Side-chain changes in a minibinder against a YprB ribonuclease H-like protein

Target, a YprB ribonuclease H-like domain-containing protein from Nitrosopumilales (possibly one domain of it): MPPYYFDIETTGLDTQNDQIITIQYQKIGLASGRVEGPLIILKSWKDPKGEKGIIEKIIPLIMSSNPFAFVPIGNNLNFEFNFLSNKINQYKDLEINPVYFHNRPHIDLKPIMVLLNGGRFKGYHQILNKANSGAMVPEWYRNNEFEKIIEYILDETLCFTSFYTKLNHLMFNEELKQITFKPNKRIDDFV

Starting minibinder, 65 residues: MSRGEKRAKYPLDFVLKLYRKFIKTNPDNPDERKRAASALSQLFHQFAFIFFFFLFFDDDDDDDR

Co-folded model of the target and the binder:
Amino acid sequence: MPPYYFDIETTGLDTQNDQIITIQYQKIGLASGRVEGPLIILKSWKDPKGEKGIIEKIIPLIMSSNPFAFVPIGNNLNFEFNFLSNKINQYKDLEINPVYFHNRPHIDLKPIMVLLNGGRFKGYHQILNKANSGAMVPEWYRNNEFEKIIEYILDETLCFTSFYTKLNHLMFNEELKQITFKPNKRIDDFV
Amino acid sequence: MSRGEKRAKYPLDFVLKLYRKFIKTNPDNPDERKRAASALSQLFHQFAFIFFFFLFFDDDDDDDR
């Protein structure tokens, strides 16, 4: 069962009126929680079919007949599942519901982050001490500043996968059963 | 005891420990408690497929003999 870091970048939050401009994934070791392969970035501006092309390329992975062949790991995967179901329906003339993706194996960090953070939703970048947010991606895309988008994705991926390696250790280490967690609301204190 | 059974147990154990710690150390806000319960429910759902995989398909360890 290979888990994969899985993420998208878009021109906005509206699944009907905005575009998916990148789809990225990277193999993660199930036991180790460490990256085990190259980061793959599908880019709409490099694909001859644009957004449709990158959607067609990801379908064999996210909709594979063996649902354990590609297990997405992400933060708030509901966002990815809503966008992907909408675009797949548009380009493949289907009527899938986002529930299709929710009923396949996946690891969403959002509810784990809620529990680690005392029942509050904090921004992903605040918890992982990231310097930049993805808010600039739509502007960079409009201005053809594609290198800035790629640099953002590389930084985002490193932050996520480094954090996931630590979280995987906490989830699968029997020592966790003996550790007393302090009443502390920062991720750094759990590692 | 198979390695698959150990692996399937640890994520559930981790989630329950986080929830108990939250109840013990951050008890004072009903909205935060409700969000934590909702988060726990979501985690049980998403980990159900992982638990199913390890309980029913993790016999690869026996092939190494």

The target site includes a largely hydrophobic helical stretch from Pro111 to Leu116, the loops on either side, and the region from Leu167 to Glu174, along with Met1, Leu30 and Phe68.

All structures and effects described here are computed predictions, untested by experiment. Every substitution is in the binder, and each mutant is compared with the parent sequence, the best design up to that point.

Q: What do p.Ala36Met and p.Ala39Ser, both in helix 2, do to the starting design?

A: Predicted affinity increases greatly, and this mutant becomes the parent sequence. The starting design cannot be placed reliably on the target. Now Met36 lies against target Leu115, Gly118 and Gly119, while Ser39 meets target Pro111, Val114 and Leu115. Flexible methionine may fit the surface that the glycines leave open, but neither substitution is tested alone.

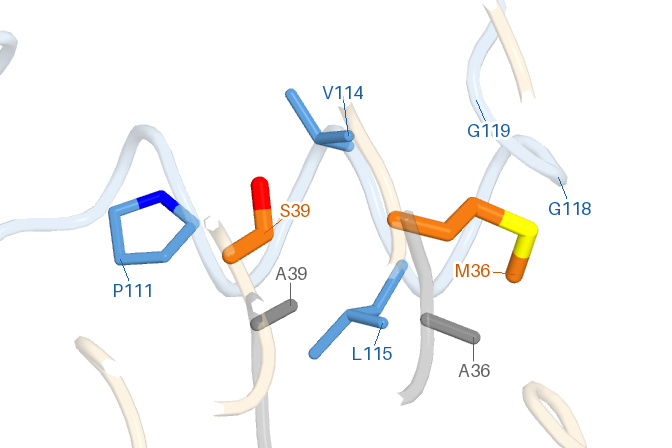
Binder p.Ala36Met and p.Ala39Ser (old side chains gray, new orange) beside target Pro111, Val114, Leu115, Gly118 and Gly119 (blue). Only one of the repeated predictions is pictured each time, with dashes for its possible hydrogen bonds; the text follows the consensus of the predictions, so the two can differ.

Q: How does p.Arg20Asp in helix 1 fare with p.Leu43Tyr and p.Phe53Val in helix 2?

A: The mutant is a far poorer predicted binder, with no dependable bound position. In the parent sequence, Leu43 rests on target Ile112 and Leu115, Phe53 rests on target Met1 and Phe68, and Arg20 has no consistent partner. Tyrosine could crowd the first patch, and valine could fall short of the second.

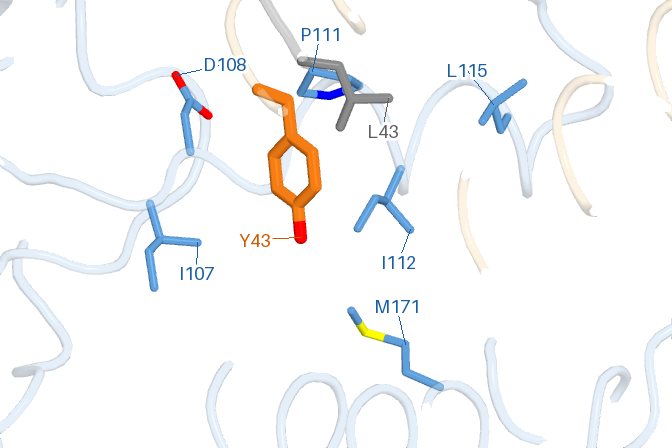
Binder p.Leu43Tyr near target Pro111, Ile112 and Leu115.

Q: What is the effect of p.Leu43Asn alone?

A: Predicted affinity is much lower, and the binder no longer docks convincingly. Asparagine is close to leucine in size but polar, which suggests that target Ile112 and Leu115 need a hydrophobic partner. Burying an amide without hydrogen bonds is generally costly.

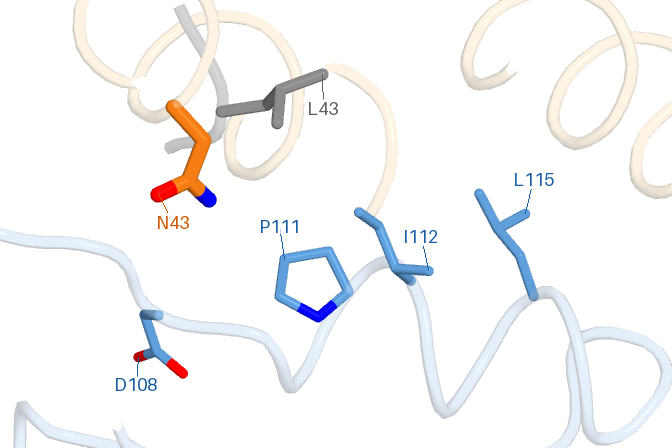
Binder p.Leu43Asn with target Asp108, Pro111, Ile112 and Leu115.

Q: What follows from p.Phe22Leu in helix 1?

A: It is expected to reduce affinity sharply. Phe22 only grazes target Leu115, yet with leucine the binder's placement becomes uncertain. So light a contact does not explain the loss.

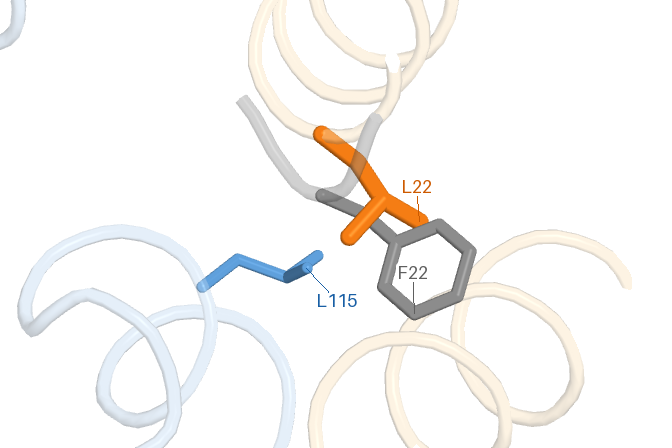
Binder p.Phe22Leu beside target Leu115.

Q: What happens when p.Lys17Asn in helix 1 joins p.Gln46Phe and p.Phe47Lys in helix 2?

A: Predicted affinity decreases steeply, and no reliable complex emerges. In the parent sequence, Lys17 just brushes target Leu176, Gln46 lies along target His106 to Asp108 and hydrogen-bonds to the Asp108 backbone, and Phe47 sits on target Ile112 and Met171. Removing that bond and putting a charge against hydrophobic residues are both plausible causes.

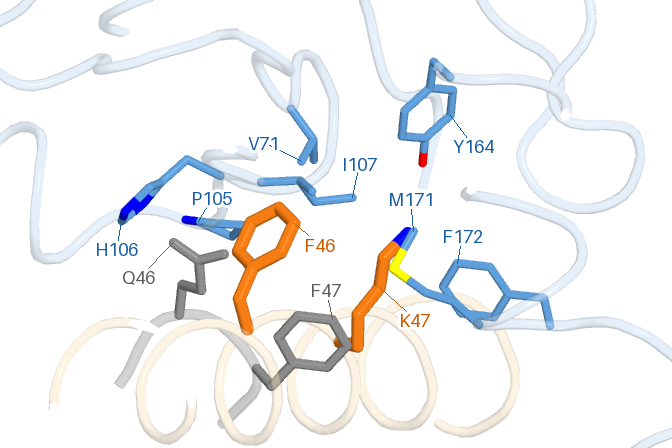
Binder p.Gln46Phe and p.Phe47Lys, overlaid on the parent's pose, near target His106, Ile107 and Met171.

Q: What about p.Pro27Ser in the connecting loop with p.Arg35Phe in helix 2?

A: The pair is predicted to weaken binding severely, leaving the docking unresolved. Beforehand, Pro27 skims target Gly118, while Arg35 contacts target Phe121 and hydrogen-bonds to the target's Gly119 backbone. A phenylalanine side chain cannot make that bond, and serine may loosen the binder's loop.

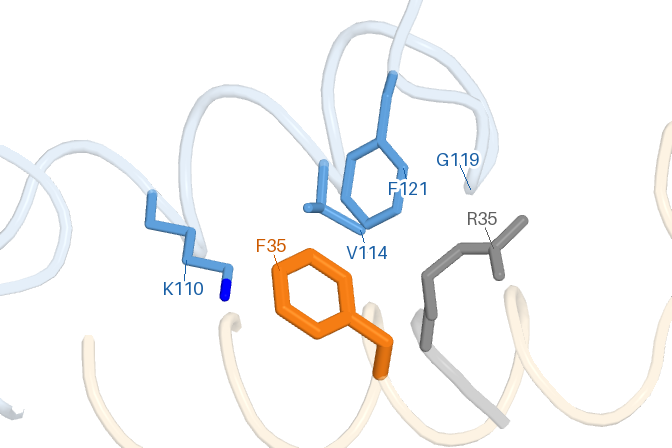
Binder p.Arg35Phe, overlaid on the parent's pose, near target Gly119 and Phe121.

Q: How do p.Tyr10Lys in helix 1 and p.Phe53Tyr in helix 2 affect the design?

A: Predicted affinity is higher, and both are carried forward. Lys10 keeps tyrosine's contacts with target Phe172 and Glu174, whose charge it may complement, but loses target Asn173. Tyr53 stays against target Met1 and Phe68 and adds a hydrogen bond to the Met1 backbone, although binder Ile50 loses touch with that residue. Either substitution could account for the gain.

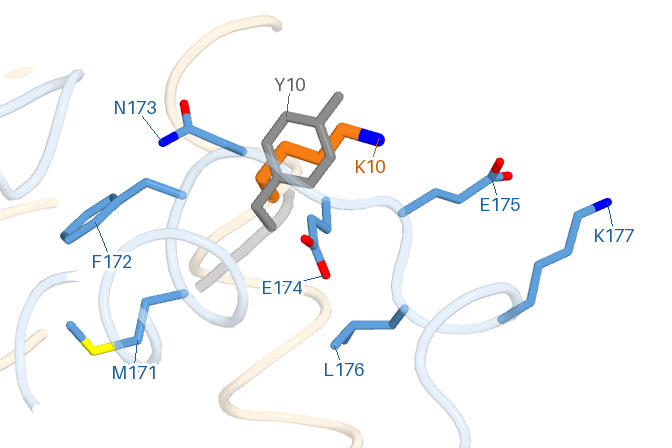
Binder p.Tyr10Lys near target Phe172, Asn173 and Glu174.

Q: What does p.Pro11Leu do in helix 1?

A: It gives a better predicted binder and the new parent sequence. Both residues contact target Phe172. Elsewhere, binder Phe47 gains target Ile107 and Ile112, binder Phe22 gains target Leu115, and binder Phe52 loses target Phe68. Leucine generally suits a helix better than proline and may help the binder settle into the site.

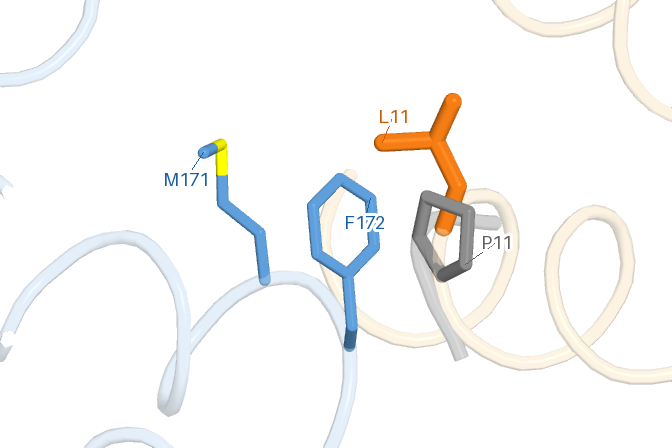
Binder p.Pro11Leu beside target Met171 and Phe172.

Q: What comes of p.Arg7Lys and p.Lys17Phe in helix 1 with p.His45Phe in helix 2?

A: Predicted affinity decreases. His45 hydrogen-bonds to target Asn103 and the backbone of target His102, whereas Phe45 merely brushes them, a likely cost. Position 7 remains marginal near target Leu30, and position 17 acquires only faint contact with target Leu116 and Leu176.

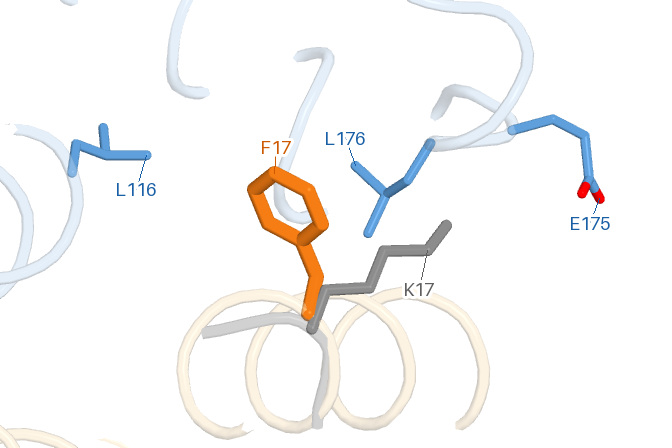
Binder p.Lys17Phe near target Leu116, Glu175 and Leu176.

Q: How does the design respond to p.Leu43Ile, p.Phe49Ile and p.Phe57Leu, all in helix 2?

A: Together they are expected to enhance affinity, and they enter the parent sequence. Ile43 keeps target Ile112 and Leu115 and adds Pro111. Ile49 keeps target Asn103 and Pro105 while trading Arg104 for Phe68, which the previously unengaged binder position 57 now also reaches. Binder Phe54 gains target Met1, though binder Phe22 and Ser39 ease off target Leu115. These aliphatic side chains may fit more closely, but their contributions cannot be separated.

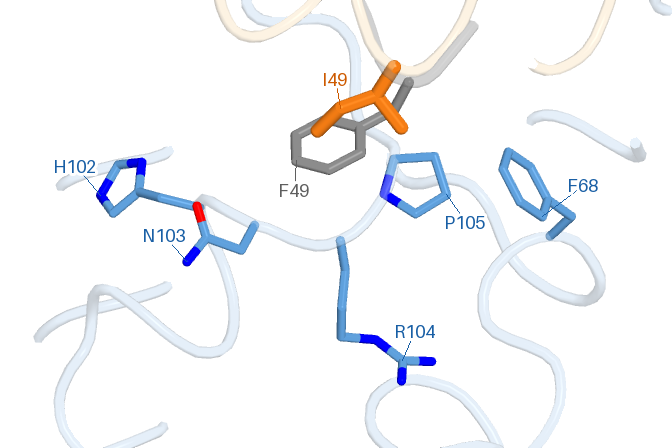
Binder p.Phe49Ile among target Phe68, Asn103, Arg104 and Pro105.

Q: What results from combining p.Phe22Leu with p.Met36Val?

A: Predicted affinity is far lower. The shorter Val36 retains target Leu115 but misses Gly118 and Gly119. Binder Leu22 and Lys21 lose touch with target Leu115, while binder Ser39 regains it. Since p.Phe22Leu is damaging alone in an earlier parent sequence, valine's share is uncertain.

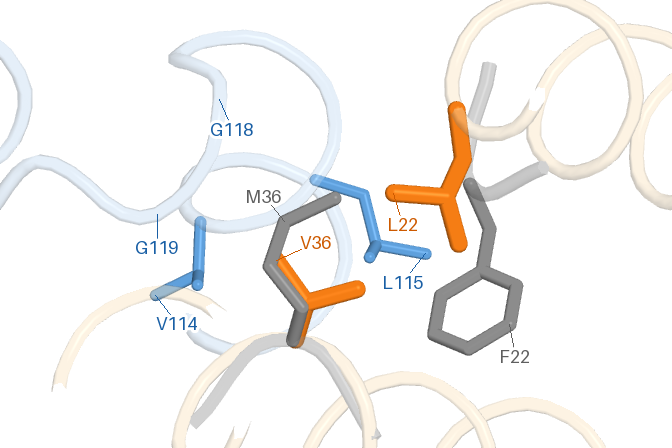
Binder p.Met36Val and p.Phe22Leu with target Leu115, Gly118 and Gly119.

Q: How do p.Arg7Glu and p.Leu11Gln in helix 1 fare?

A: They make a much poorer predicted binder. Glu7 gives up arginine's contact with target Leu30. Gln11 hardly reaches target Phe172 and lacks Leu11's backbone-to-backbone hydrogen bond with target Met171. Binder Phe47 and Phe54 also lose contacts, suggesting that the surrounding hydrophobic cluster loosens.

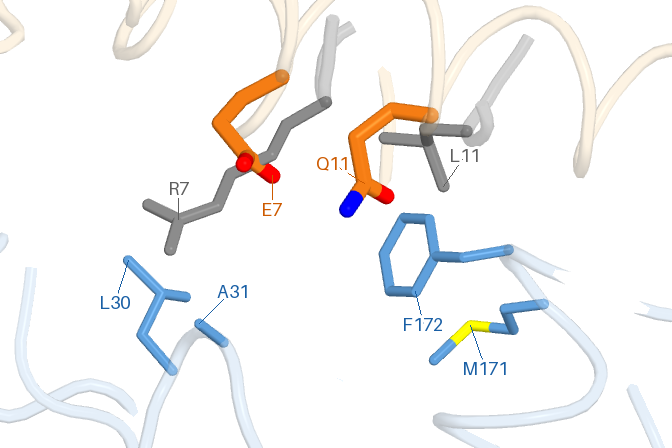
Binder p.Arg7Glu and p.Leu11Gln near target Leu30, Met171 and Phe172.

Q: What about p.Lys6Ile in helix 1 with p.Glu32Leu in helix 2?

A: They are predicted to weaken binding greatly, and the mutant has no trustworthy placement. In the parent sequence, Lys6 lies against target Glu174, and Glu32 against target Gly119 and Arg120. Each substitution removes a charge beside an opposite one, so lost attraction may be responsible.

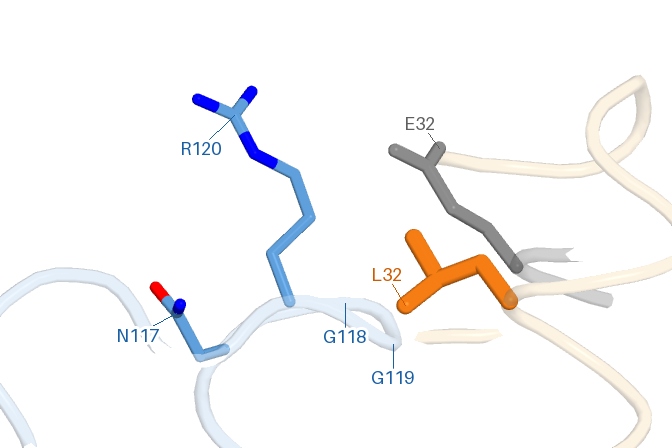
Binder p.Glu32Leu, overlaid on the parent's pose, beside target Gly119 and Arg120.

Q: What is the effect of p.Lys6Arg with p.Phe47His?

A: Predicted affinity is lower. Arg6 loses target Glu174 despite keeping its charge. Phe47 nestles among target Ile107, Ile112 and Met171, whereas the smaller, more polar histidine only grazes the last two and probably fills the space less well. Binder Leu11's backbone bond to target Met171 also disappears.

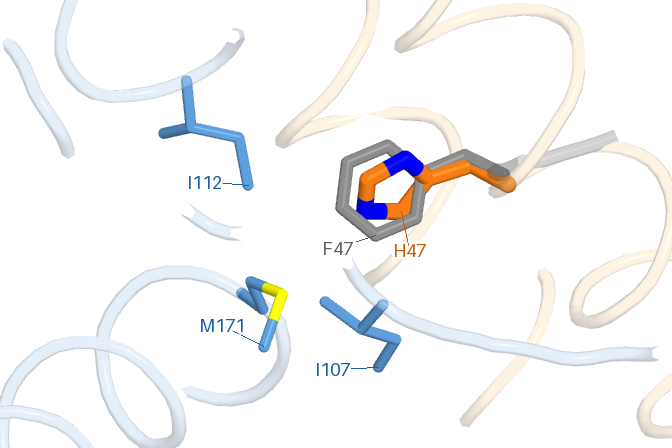
Binder p.Phe47His among target Ile107, Ile112 and Met171.

Q: What do p.Lys17Glu, p.Phe22Lys and the C-terminal p.Arg65Lys do together?

A: They are expected to reduce affinity substantially. Binder positions 17 and 65 have no consistent partners before or after. Lys22 replaces a light touch on target Leu115 with contacts to target Leu116 and Gly118, hydrogen-bonding to the Leu116 backbone. However, the binder shifts: despite some new contacts, its Phe14 and Leu18 leave target Ile112, and its Leu11 loses the backbone bond. These losses apparently outweigh the gains.

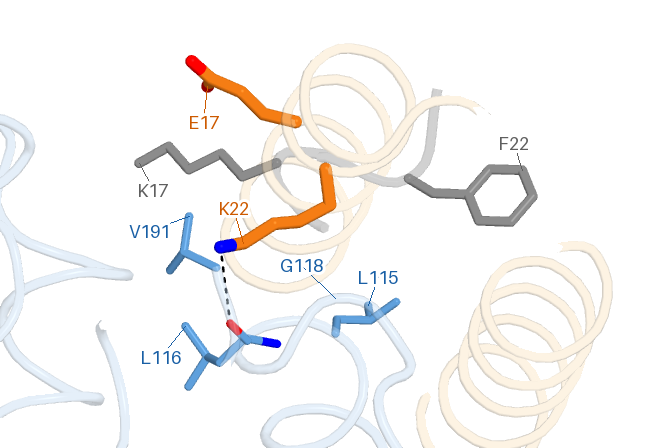
Binder p.Phe22Lys and p.Lys17Glu near target Leu115, Leu116 and Gly118, with the parent overlaid on the mutant's pose.

Q: How does p.Lys6His fare with p.Met36Phe?

A: This mutant is a poorer predicted binder. His6 loses target Glu174, while Phe36 keeps methionine's partners. Binder Phe22 gains target Leu115 as binder Lys21 loses it, and binder Glu32 leaves target Gly119. The lost charge, the bulkier ring or both could be responsible.

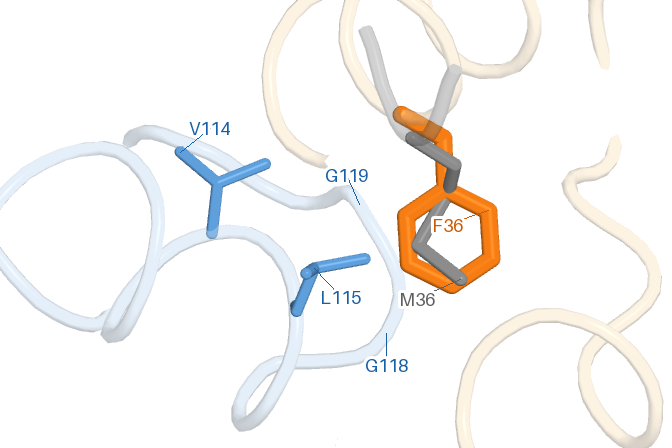
Binder p.Met36Phe beside target Val114, Leu115, Gly118 and Gly119.

The best design overall, a far better predicted binder than the start, carries p.Tyr10Lys, p.Pro11Leu, p.Ala36Met, p.Ala39Ser, p.Leu43Ile, p.Phe49Ile, p.Phe53Tyr and p.Phe57Leu. Its interface is modelled with confidence.

Final sequence: MSRGEKRAKKLLDFVLKLYRKFIKTNPDNPDERKRMASSLSQIFHQFAIIFFYFLFLDDDDDDDR

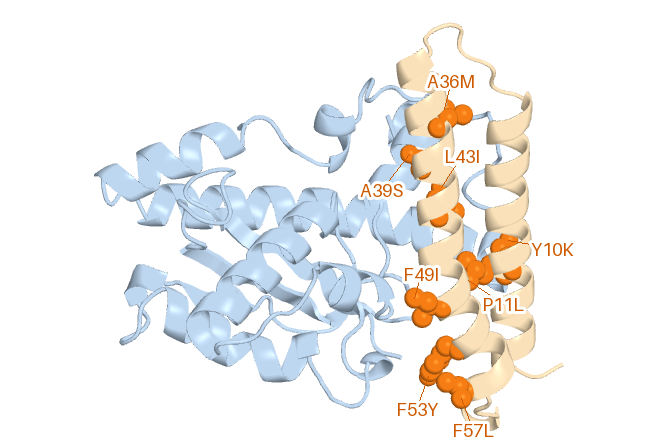
The final complex, with the target pale blue, the binder pale orange and side chains that differ from the start as orange spheres.

The predictions favor a hydrophobic binder face over target Ile112, Leu115, Met171 and Phe172, built from Leu11, Phe14, Leu18, Phe47 and an aliphatic residue at 43. They also favor binder Met36 with Ser39 near target Leu115 and the glycine loop, and binder Ile49, Tyr53 and Leu57 around target Phe68. Binder Phe22 is worth keeping despite its sparse contact.

Around this face, the preferred design keeps hydrogen-bonding side chains at Arg35, His45 and Gln46, and sets Lys6 and Glu32 beside opposite target charges, though this evidence comes from combined substitutions. The predictions disfavor polar replacements at binder positions 11, 43 and 47, and hydrophobic replacements for those hydrogen-bonding or charged residues.